# Designing a minibinder against a durum wheat pentacotripeptide-repeat region

The target was the pentacotripeptide-repeat region of a PRORP domain-containing protein from Triticum turgidum subsp. durum.

Target sequence: MNVKFDITIVNIIIGAFYRVERNQEAKDLFAAIPANGLVPNVVTYTIMMTNLIKEGSVEEADNLFLSMEKSGCTANSCLLNHIIRRLLEKGEIVKAGNYMSKVDAKSYSLEAKTVSQLISLFSRKGKYREHIKLLPTKYQFLEEAATVE

Starting binder: MSEEEEEEEEDIEEKEEEIERARKKLPRLMSTLRSAYERFKKIFKENGGDGKPFKKELKEFEKIFVQEGLKILRVMKRESELRKELERRRRRS

Predicted structure:
Amino acid sequence: MNVKFDITIVNIIIGAFYRVERNQEAKDLFAAIPANGLVPNVVTYTIMMTNLIKEGSVEEADNLFLSMEKSGCTANSCLLNHIIRRLLEKGEIVKAGNYMSKVDAKSYSLEAKTVSQLISLFSRKGKYREHIKLLPTKYQFLEEAATVE
Amino acid sequence: MSEEEEEEEEDIEEKEEEIERARKKLPRLMSTLRSAYERFKKIFKENGGDGKPFKKELKEFEKIFVQEGLKILRVMKRESELRKELERRRRRS
């Protein structure tokens, strides 16, 4: 009968605000969600965290991840892969590695885009080749796999 | 009851009425955005999930969501501010 107040629509608004660089409005809308009877979902947190990382607020994104888990909203494979890719774009290799370990702990897999990014960054000609030891051990094979002879 | 206490109670009633009016606006604003979203979903689905041929429609969709989203944000922030103020007054009275 009445149009319900809808977290899906709010998530789209938050994303739209970030796309037009209204970052503060996006943060204000996120903060207003609980007072209006809504509960943020994993999509809400994905949008917020990826954009916090894009703007350089990496520690705020980490704090938001902890708050998400504490609230009972569990990270999914999609969220973790998005966060890893944004952290790698920012050169946050240790933090990206920490989230990669969370993928493993939850028995998820890295997405093809994430693997391609890792190969590009950590191969012999990659921007971060010398930092490959900062990744979790199971992913350090990328140096060997990228050696073409 | 003192004149100051009567003015305080009238101000509280005015803020409660403002909250009610604000909440009545939200369903219409949300309905507008829901309709826009459903139209976008239909177009996107009919084109196999490729938005490239509909660049102008995507920009218009974004503009609508920003414009109406700002209206929704103003309502939500005002309601939050009023509820916090009313809660503070009730605890102190």
């Amino acid at each position: 009968m009445n149009v319900k107040f809808d977290i899906t629509i709010v998530n789209i608004i938050i994303g739209a605000f970030y796309r037009v660089e209204r970052n503060q409005e996006a943060k204000d809308l996120f903060a207003a969600i609980p007072a209006n009877g809504l509960v943020p979902n994993v999509v809400t947190y994905t949008i917020m965290m990826t954009n916090l990382i894009k703007e350089g607020s990496v520690e705020e994104a980490d704090n938001l991840f902890l708050s998400m888990e504490k609230s009972g909203c569990t990270a999914n494979s999609c969220l973790l892969n998005h966060i890893i890719r944004r952290l790698l774009e920012k050169g946050e290799i240790v933090k990206a590695g920490n989230y990669m370990s969370k993928v493993d702990a939850k028995s998820y897999s890295l997405e093809a885009k994430t693997v391609s990014q890792l190969i590009s960054l950590f191969s012999r000609k990659g921007k971060y080749r010398e930092h490959i030891k900062l990744l979790p051990t199971k992913y350090q094979f990328l140096e060997e796999a990228a050696t073409v002879e | 009851m003192s004149e100051e206490e009567e003015e305080e109670e009238e101000d509280i009633e005015e803020k409660e009425e403002e909250i009610e009016r604000a909440r009545k606006k939200l369903p219409r604003l949300m309905s507008t955005l829901r309709s826009a979203y459903e139209r976008f979903k239909k177009i996107f689905k009919e084109n196999g999930g490729d938005g490239k041929p509909f660049k102008k429609e995507l920009k218009e969709f974004e503009k609508i969501f920003v414009q109406e989203g700002l209206k929704i944000l103003r309502v939500m922030k005002r309601e939050s501010e009023l509820r916090k103020e009313l809660e503070r007054r009730r605890r102190r009275s």

Every structure and binding effect described here was computed rather than measured.

## 1. Position 37

The first mutant swapped Y to H at binder position 37, with no appreciable change in predicted binding. On the binder's first helix, Y37 had rested against target T8, I9 and I12, whereas the smaller histidine reached only I12. Some of the tyrosine's contacts therefore seemed dispensable. The starting design was kept.

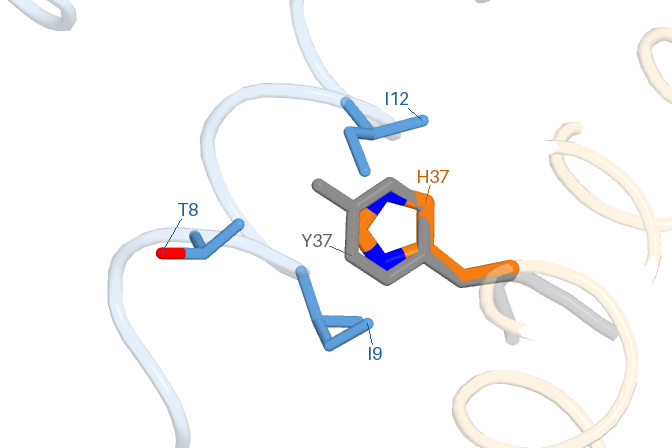
Y to H at position 37 beside target T8, I9 and I12, with the old side chain gray, the new one orange and target residues blue. Only one of the repeated predictions is pictured each time, with dashes for its possible hydrogen bonds; only those that persist from model to model count as bonds in the text.

## 2. Position 83

Swapping R to K at position 83, on the second helix, was predicted to be harmless. Arginine had made no stable contact, while lysine touched target A35 and hydrogen-bonded to its backbone. Binder M76 and E79 gained contacts with target N36, but binder L70 lost target R22. These shifts brought no net benefit, and the swap was dropped.

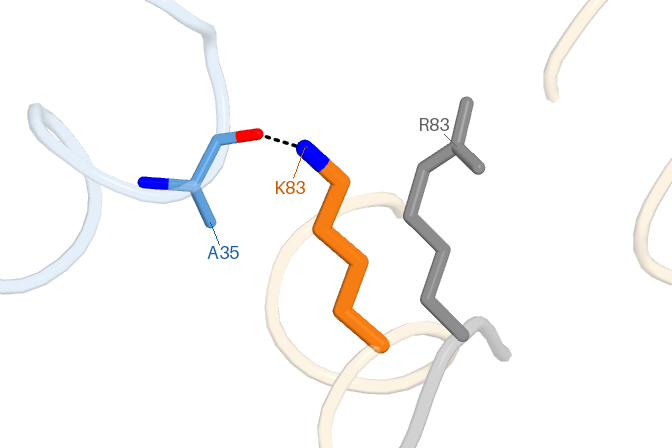
R to K at position 83, with target A35.

## 3. Positions 34, 62, 72 and 73

This mutant combined R to I at position 34, E to W at 62, I to Y at 72 and L to N at 73. It was far inferior by the score and could not be placed reliably on the target.

The swaps removed the charges behind two salt bridges, binder R34 to target D6 and binder E62 to target R19. They also enlarged a residue that had grazed target I13 and put a polar amide where L73 had met target F17, E25, D28 and L29. Any of these could have contributed.

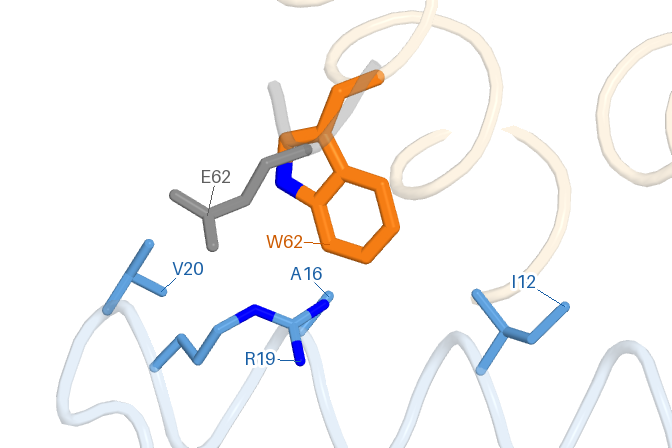
E to W at position 62, laid onto the earlier pose, with target I12, A16, R19 and V20.

## 4. Position 76

The modelled interface deteriorated with M to H at position 76. Methionine had stretched among target F5, L29, A32 and N36, but histidine retained only A32. Binder M30 also lost target D6, and binder K77 lost its packing against target D28. A flexible, greasy chain probably suited this largely hydrophobic patch better than a rigid polar ring, and M76 stayed.

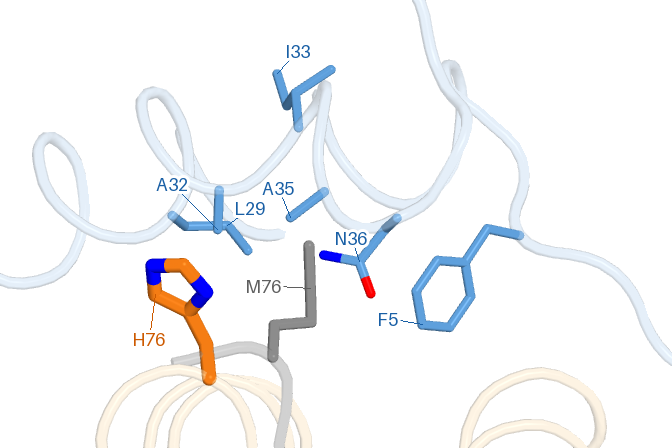
M to H at position 76, with target F5, L29, A32, I33, A35 and N36.

## 5. Positions 31, 65, 66 and 73

Together, S to N at position 31, F to Y at 65, V to K at 66 and L to P at 73 were predicted to diminish binding sharply. No credible bound arrangement emerged.

Binder S31 had been outside the interface, but F65 had covered target I9, I12 and I13, and V66 had met target A16, F17 and V20. A hydroxyl or a charge could be costly to bury on such nonpolar surfaces, and proline may have disrupted the second helix. The effects could not be separated.

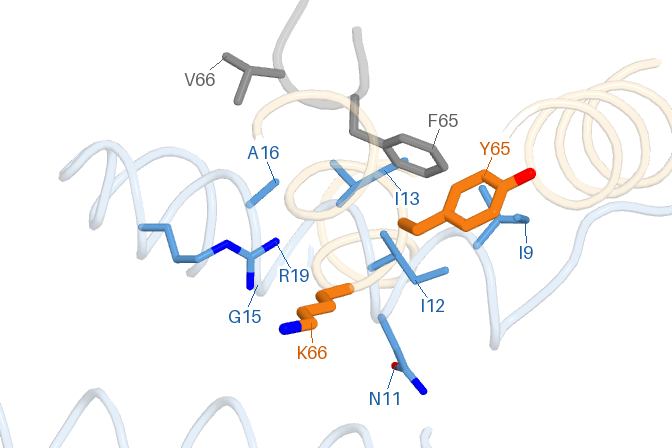
F to Y at position 65 and V to K at 66, laid onto the earlier pose, with target residues including I9, I12, I13 and A16.

## 6. Position 79

A swap of E to Q at position 79 was predicted to boost binding. Glutamate had only brushed target N36, whereas glutamine lay against it and formed a hydrogen bond. The backbone of binder M76 also bonded to N36, and binder R83 engaged target A35, although binder M30 lost target D6.

Removing the charge may have let this end of the helix settle more comfortably. Similar neighbouring contacts had appeared in mutant 2 without benefit, which pointed to position 79 itself. This became the best design so far.

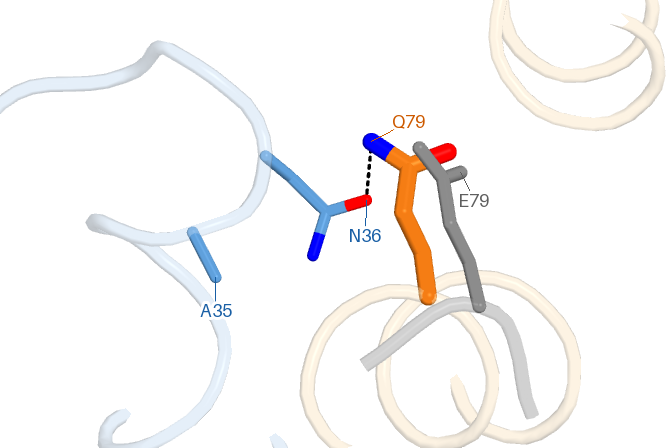
E to Q at position 79, with target A35 and N36.

## 7. Position 20

Changing E to R at position 20 left predicted binding essentially level. Neither side chain made lasting contact with the target, which probably explained why a charge reversal mattered so little. The swap was not kept.

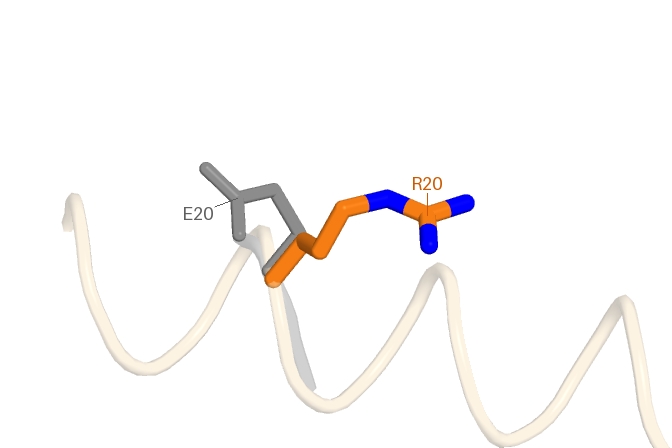
E to R at position 20, with no target residue near enough to draw.

## 8. Positions 34, 37, 62 and 73

The combination of R to I at position 34, Y to F at 37, E to W at 62 and L to S at 73 was expected to hurt badly, and its placement on the target was uncertain.

As in mutant 3, both salt-bridging residues were replaced and L73 became polar. Phenylalanine preserved the ring that had touched target I9 and I12, making it a less likely culprit, though it was not tested alone.

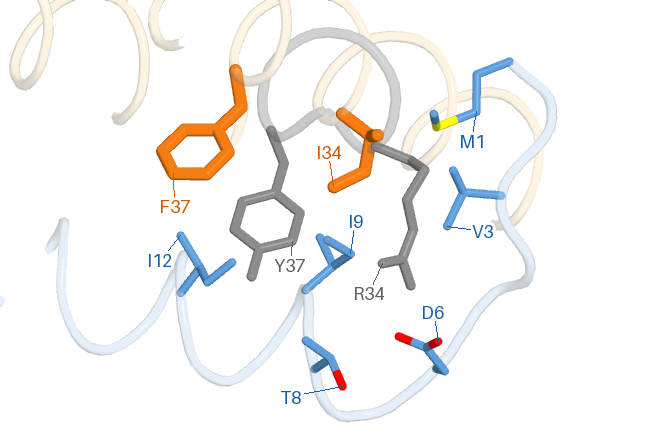
R to I at position 34 and Y to F at 37, with target residues including D6, T8, I9 and I12.

## 9. Position 80

With S to A at position 80, the mutant scored about the same as the best design so far. Serine had sat against target A32, while alanine only skimmed target A35 and N36. The hydroxyl apparently contributed little, but nothing was gained by removing it, so S80 remained.

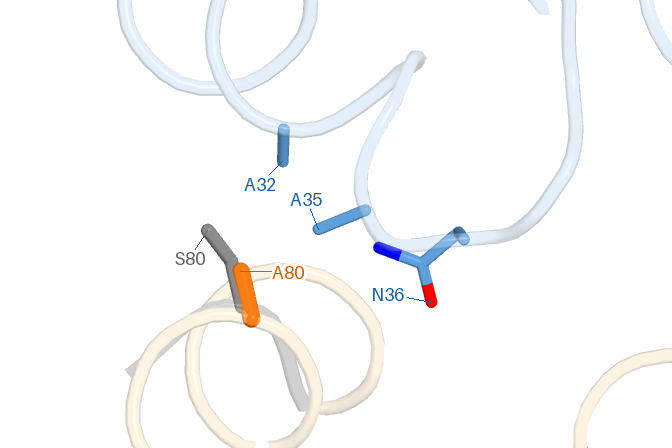
S to A at position 80, with target A32, A35 and N36.

## 10. Positions 33, 34, 62 and 80

This mutant carried L to R at position 33, R to Q at 34, E to R at 62 and S to D at 80. Predicted binding fell steeply, leaving no dependable model of the complex.

Charges replaced binder L33, which had touched target I9 and I13, and binder S80, beside target A32. Glutamine could not reproduce the salt bridge to target D6, and arginine at 62 might have repelled target R19. Each was a plausible liability.

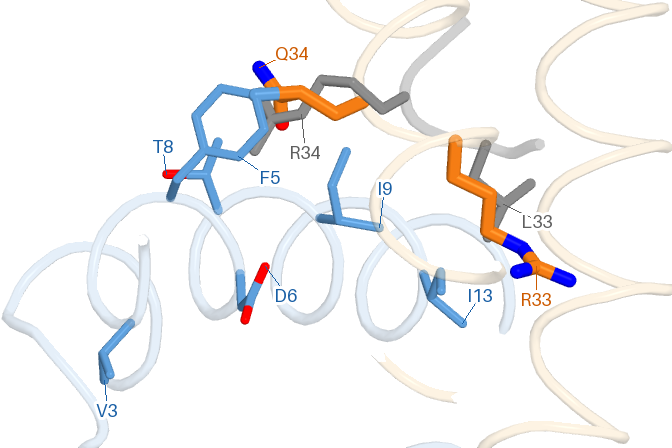
R to Q at position 34 and L to R at 33, with target residues including D6, I9 and I13.

## 11. Positions 27, 37, 66 and 83

Swapping P to I at position 27, Y to A at 37, V to M at 66 and R to H at 83 was predicted to be very harmful.

Methionine kept valine's contacts with target A16, F17 and V20, histidine kept those with target A35, and isoleucine just reached target V3 and F5. Alanine, however, lost target I9 and I12. Binder L33 also lost I9, and binder E62 lost target V20 and its salt bridge to R19. Unlike histidine in mutant 1, alanine may have been too small for position 37, though the other swaps could have shared the blame.

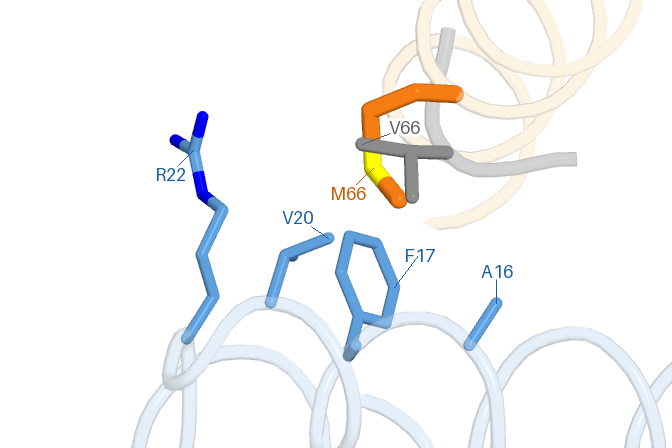
V to M at position 66, with target A16, F17, V20 and R22.

## 12. Positions 25, 72, 79 and 83

The modelled interface improved with K to E at position 25, I to V at 72, Q to I at 79 and R to K at 83. All four were carried forward in the new best design so far.

Position 25 stayed clear of the target, valine still touched target I13, and lysine preserved the backbone hydrogen bond to target A35. Isoleucine lay against target N36 without glutamine's hydrogen bond, so that bond was apparently optional. The contacts did not explain the gain, and no single swap could be credited.

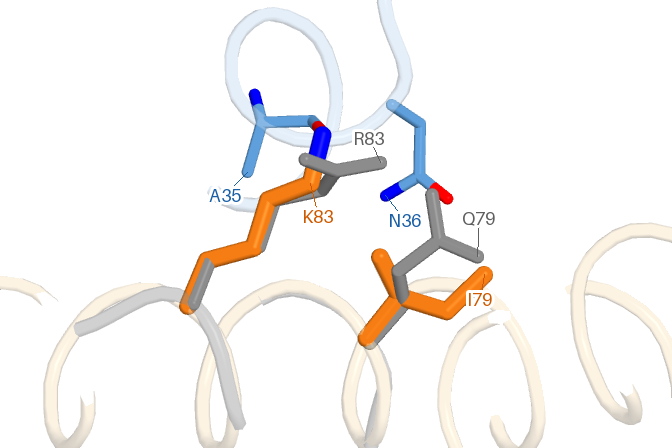
Q to I at position 79 and R to K at 83, with target A35 and N36.

## 13. Positions 65, 73, 79 and 83

A mutant with F to M at position 65, L to V at 73, I to G at 79 and K to L at 83 proved far inferior by the score.

Methionine kept target I12 but lost I9 and I13, and valine kept target F17 and L29 but lost E25 and D28. Glycine no longer reached target N36, and leucine could not hydrogen-bond to target A35. Binder V72 also lost I13, while binder V66 picked up F17. Contact had thinned along the second helix, suggesting that hydrophobicity needed the right size and shape.

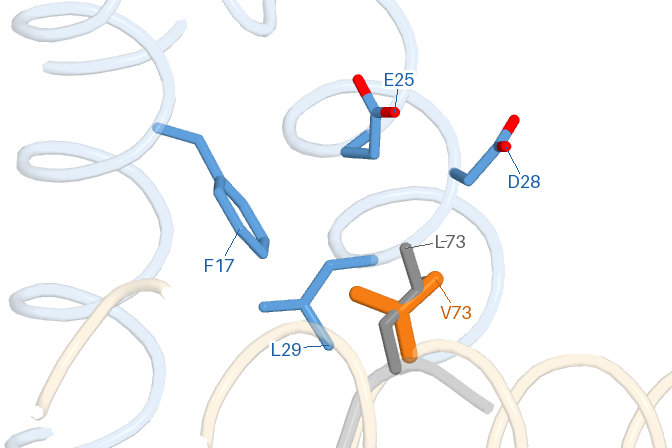
L to V at position 73, with target F17, E25, D28 and L29.

## 14. Positions 30, 33, 72 and 80

Combining M to T at position 30, L to W at 33, V to Y at 72 and S to Y at 80 was predicted to diminish binding greatly.

The new rings reached further across the target: W33 added I12, Y72 added F5 and I9, and Y80 added A35. Threonine traded target D6 for V3 and F5. Yet binder Y37 lost target I9, and binder F65 lost target I12. The added bulk may have displaced well-fitted neighbours, so touching more residues did not mean a better fit.

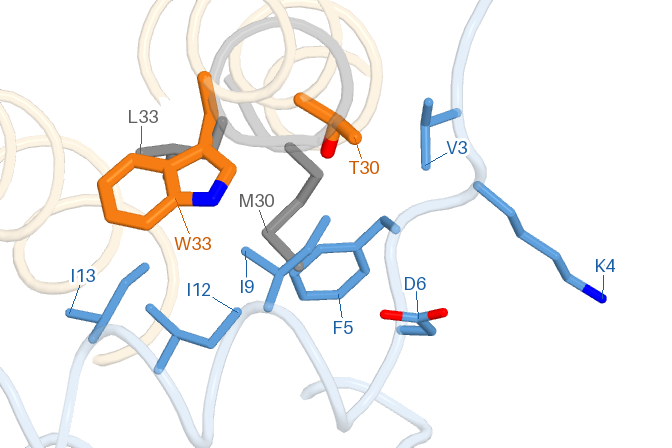
M to T at position 30 and L to W at 33, with target residues including V3, F5, I9, I12 and I13.

## 15. Position 30

M to L at position 30 was expected neither to help nor to hurt. Leucine, a similarly sized hydrophobic residue, kept methionine's contacts with target D6 and I9. Binder L26, Y37 and V66 picked up target N36, F5 and F17, respectively, without a net gain. M30 was retained.

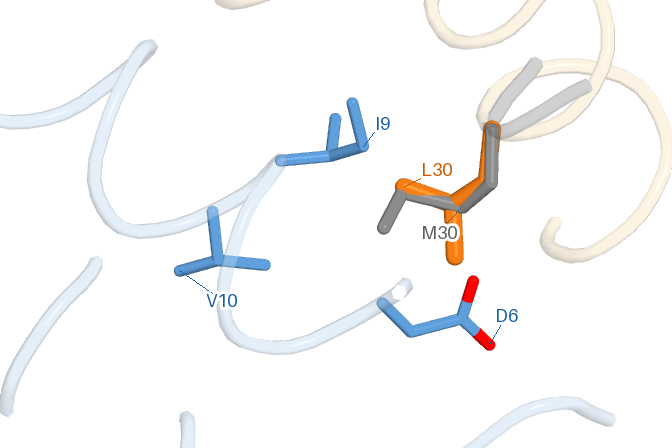
M to L at position 30, with target D6, I9 and V10.

## 16. Position 46

Swapping E to D at position 46 was predicted to be harmless. It shortened an acidic side chain on the first helix, and neither version engaged the target. The swap was not adopted.

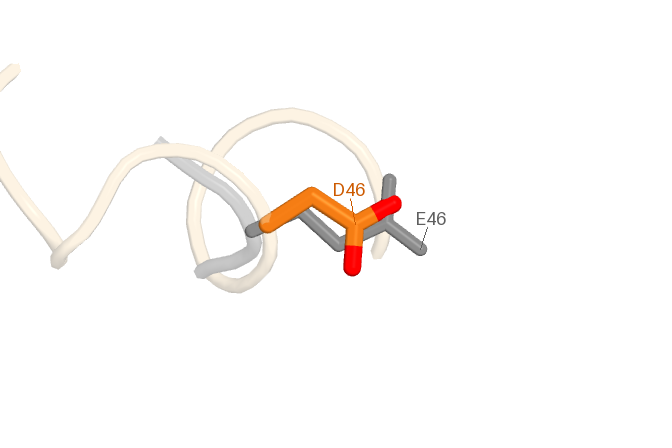
E to D at position 46, with no target residue near enough to draw.

## What the predictions favored

Mutant 12 was the best design overall, superior to the start by the score and confidently modelled. It differed from the start in E25, V72, I79 and K83.

Final binder: MSEEEEEEEEDIEEKEEEIERARKELPRLMSTLRSAYERFKKIFKENGGDGKPFKKELKEFEKIFVQEGLKVLRVMKRISELKKELERRRRRS

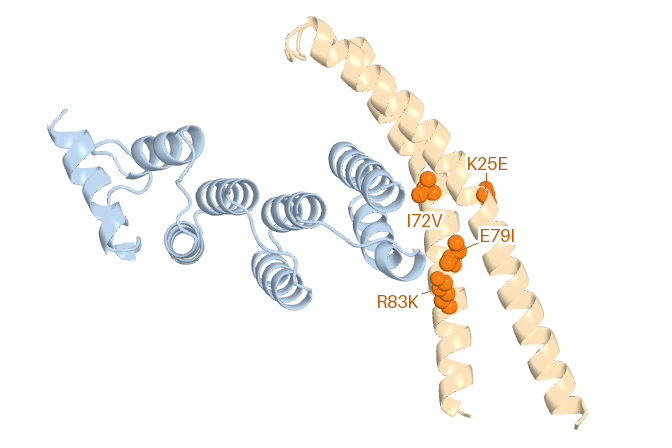
The final complex, with the target pale blue, the binder pale orange and side chains that differ from the start as orange spheres.

The predictions favored a closely fitted hydrophobic face. Binder M30, L33, Y37, F65 and V72 covered the target's I9, I12 and I13, while V66, L70 and L73 covered its A16, F17, V20 and L29. Binder M76 reached target V10, L29, A32, I33 and N36, and was preferred over histidine in a single swap. Leucine was tolerated at position 30, as was histidine at 37.

Around this face, the favored design paired binder E62 with target R19, K77 with target D28, and K83 with the backbone of target A35. Binder R34 ended against target F5 without its original salt bridge. Position 79 suited uncharged glutamine or isoleucine beside target N36, and position 80 accepted small serine or alanine.

The predictions argued against putting charges or proline into the hydrophobic face, stripping down its side chains, or crowding it with several large rings. Those warnings came from combined swaps, so they applied more firmly to the face as a whole than to any one position.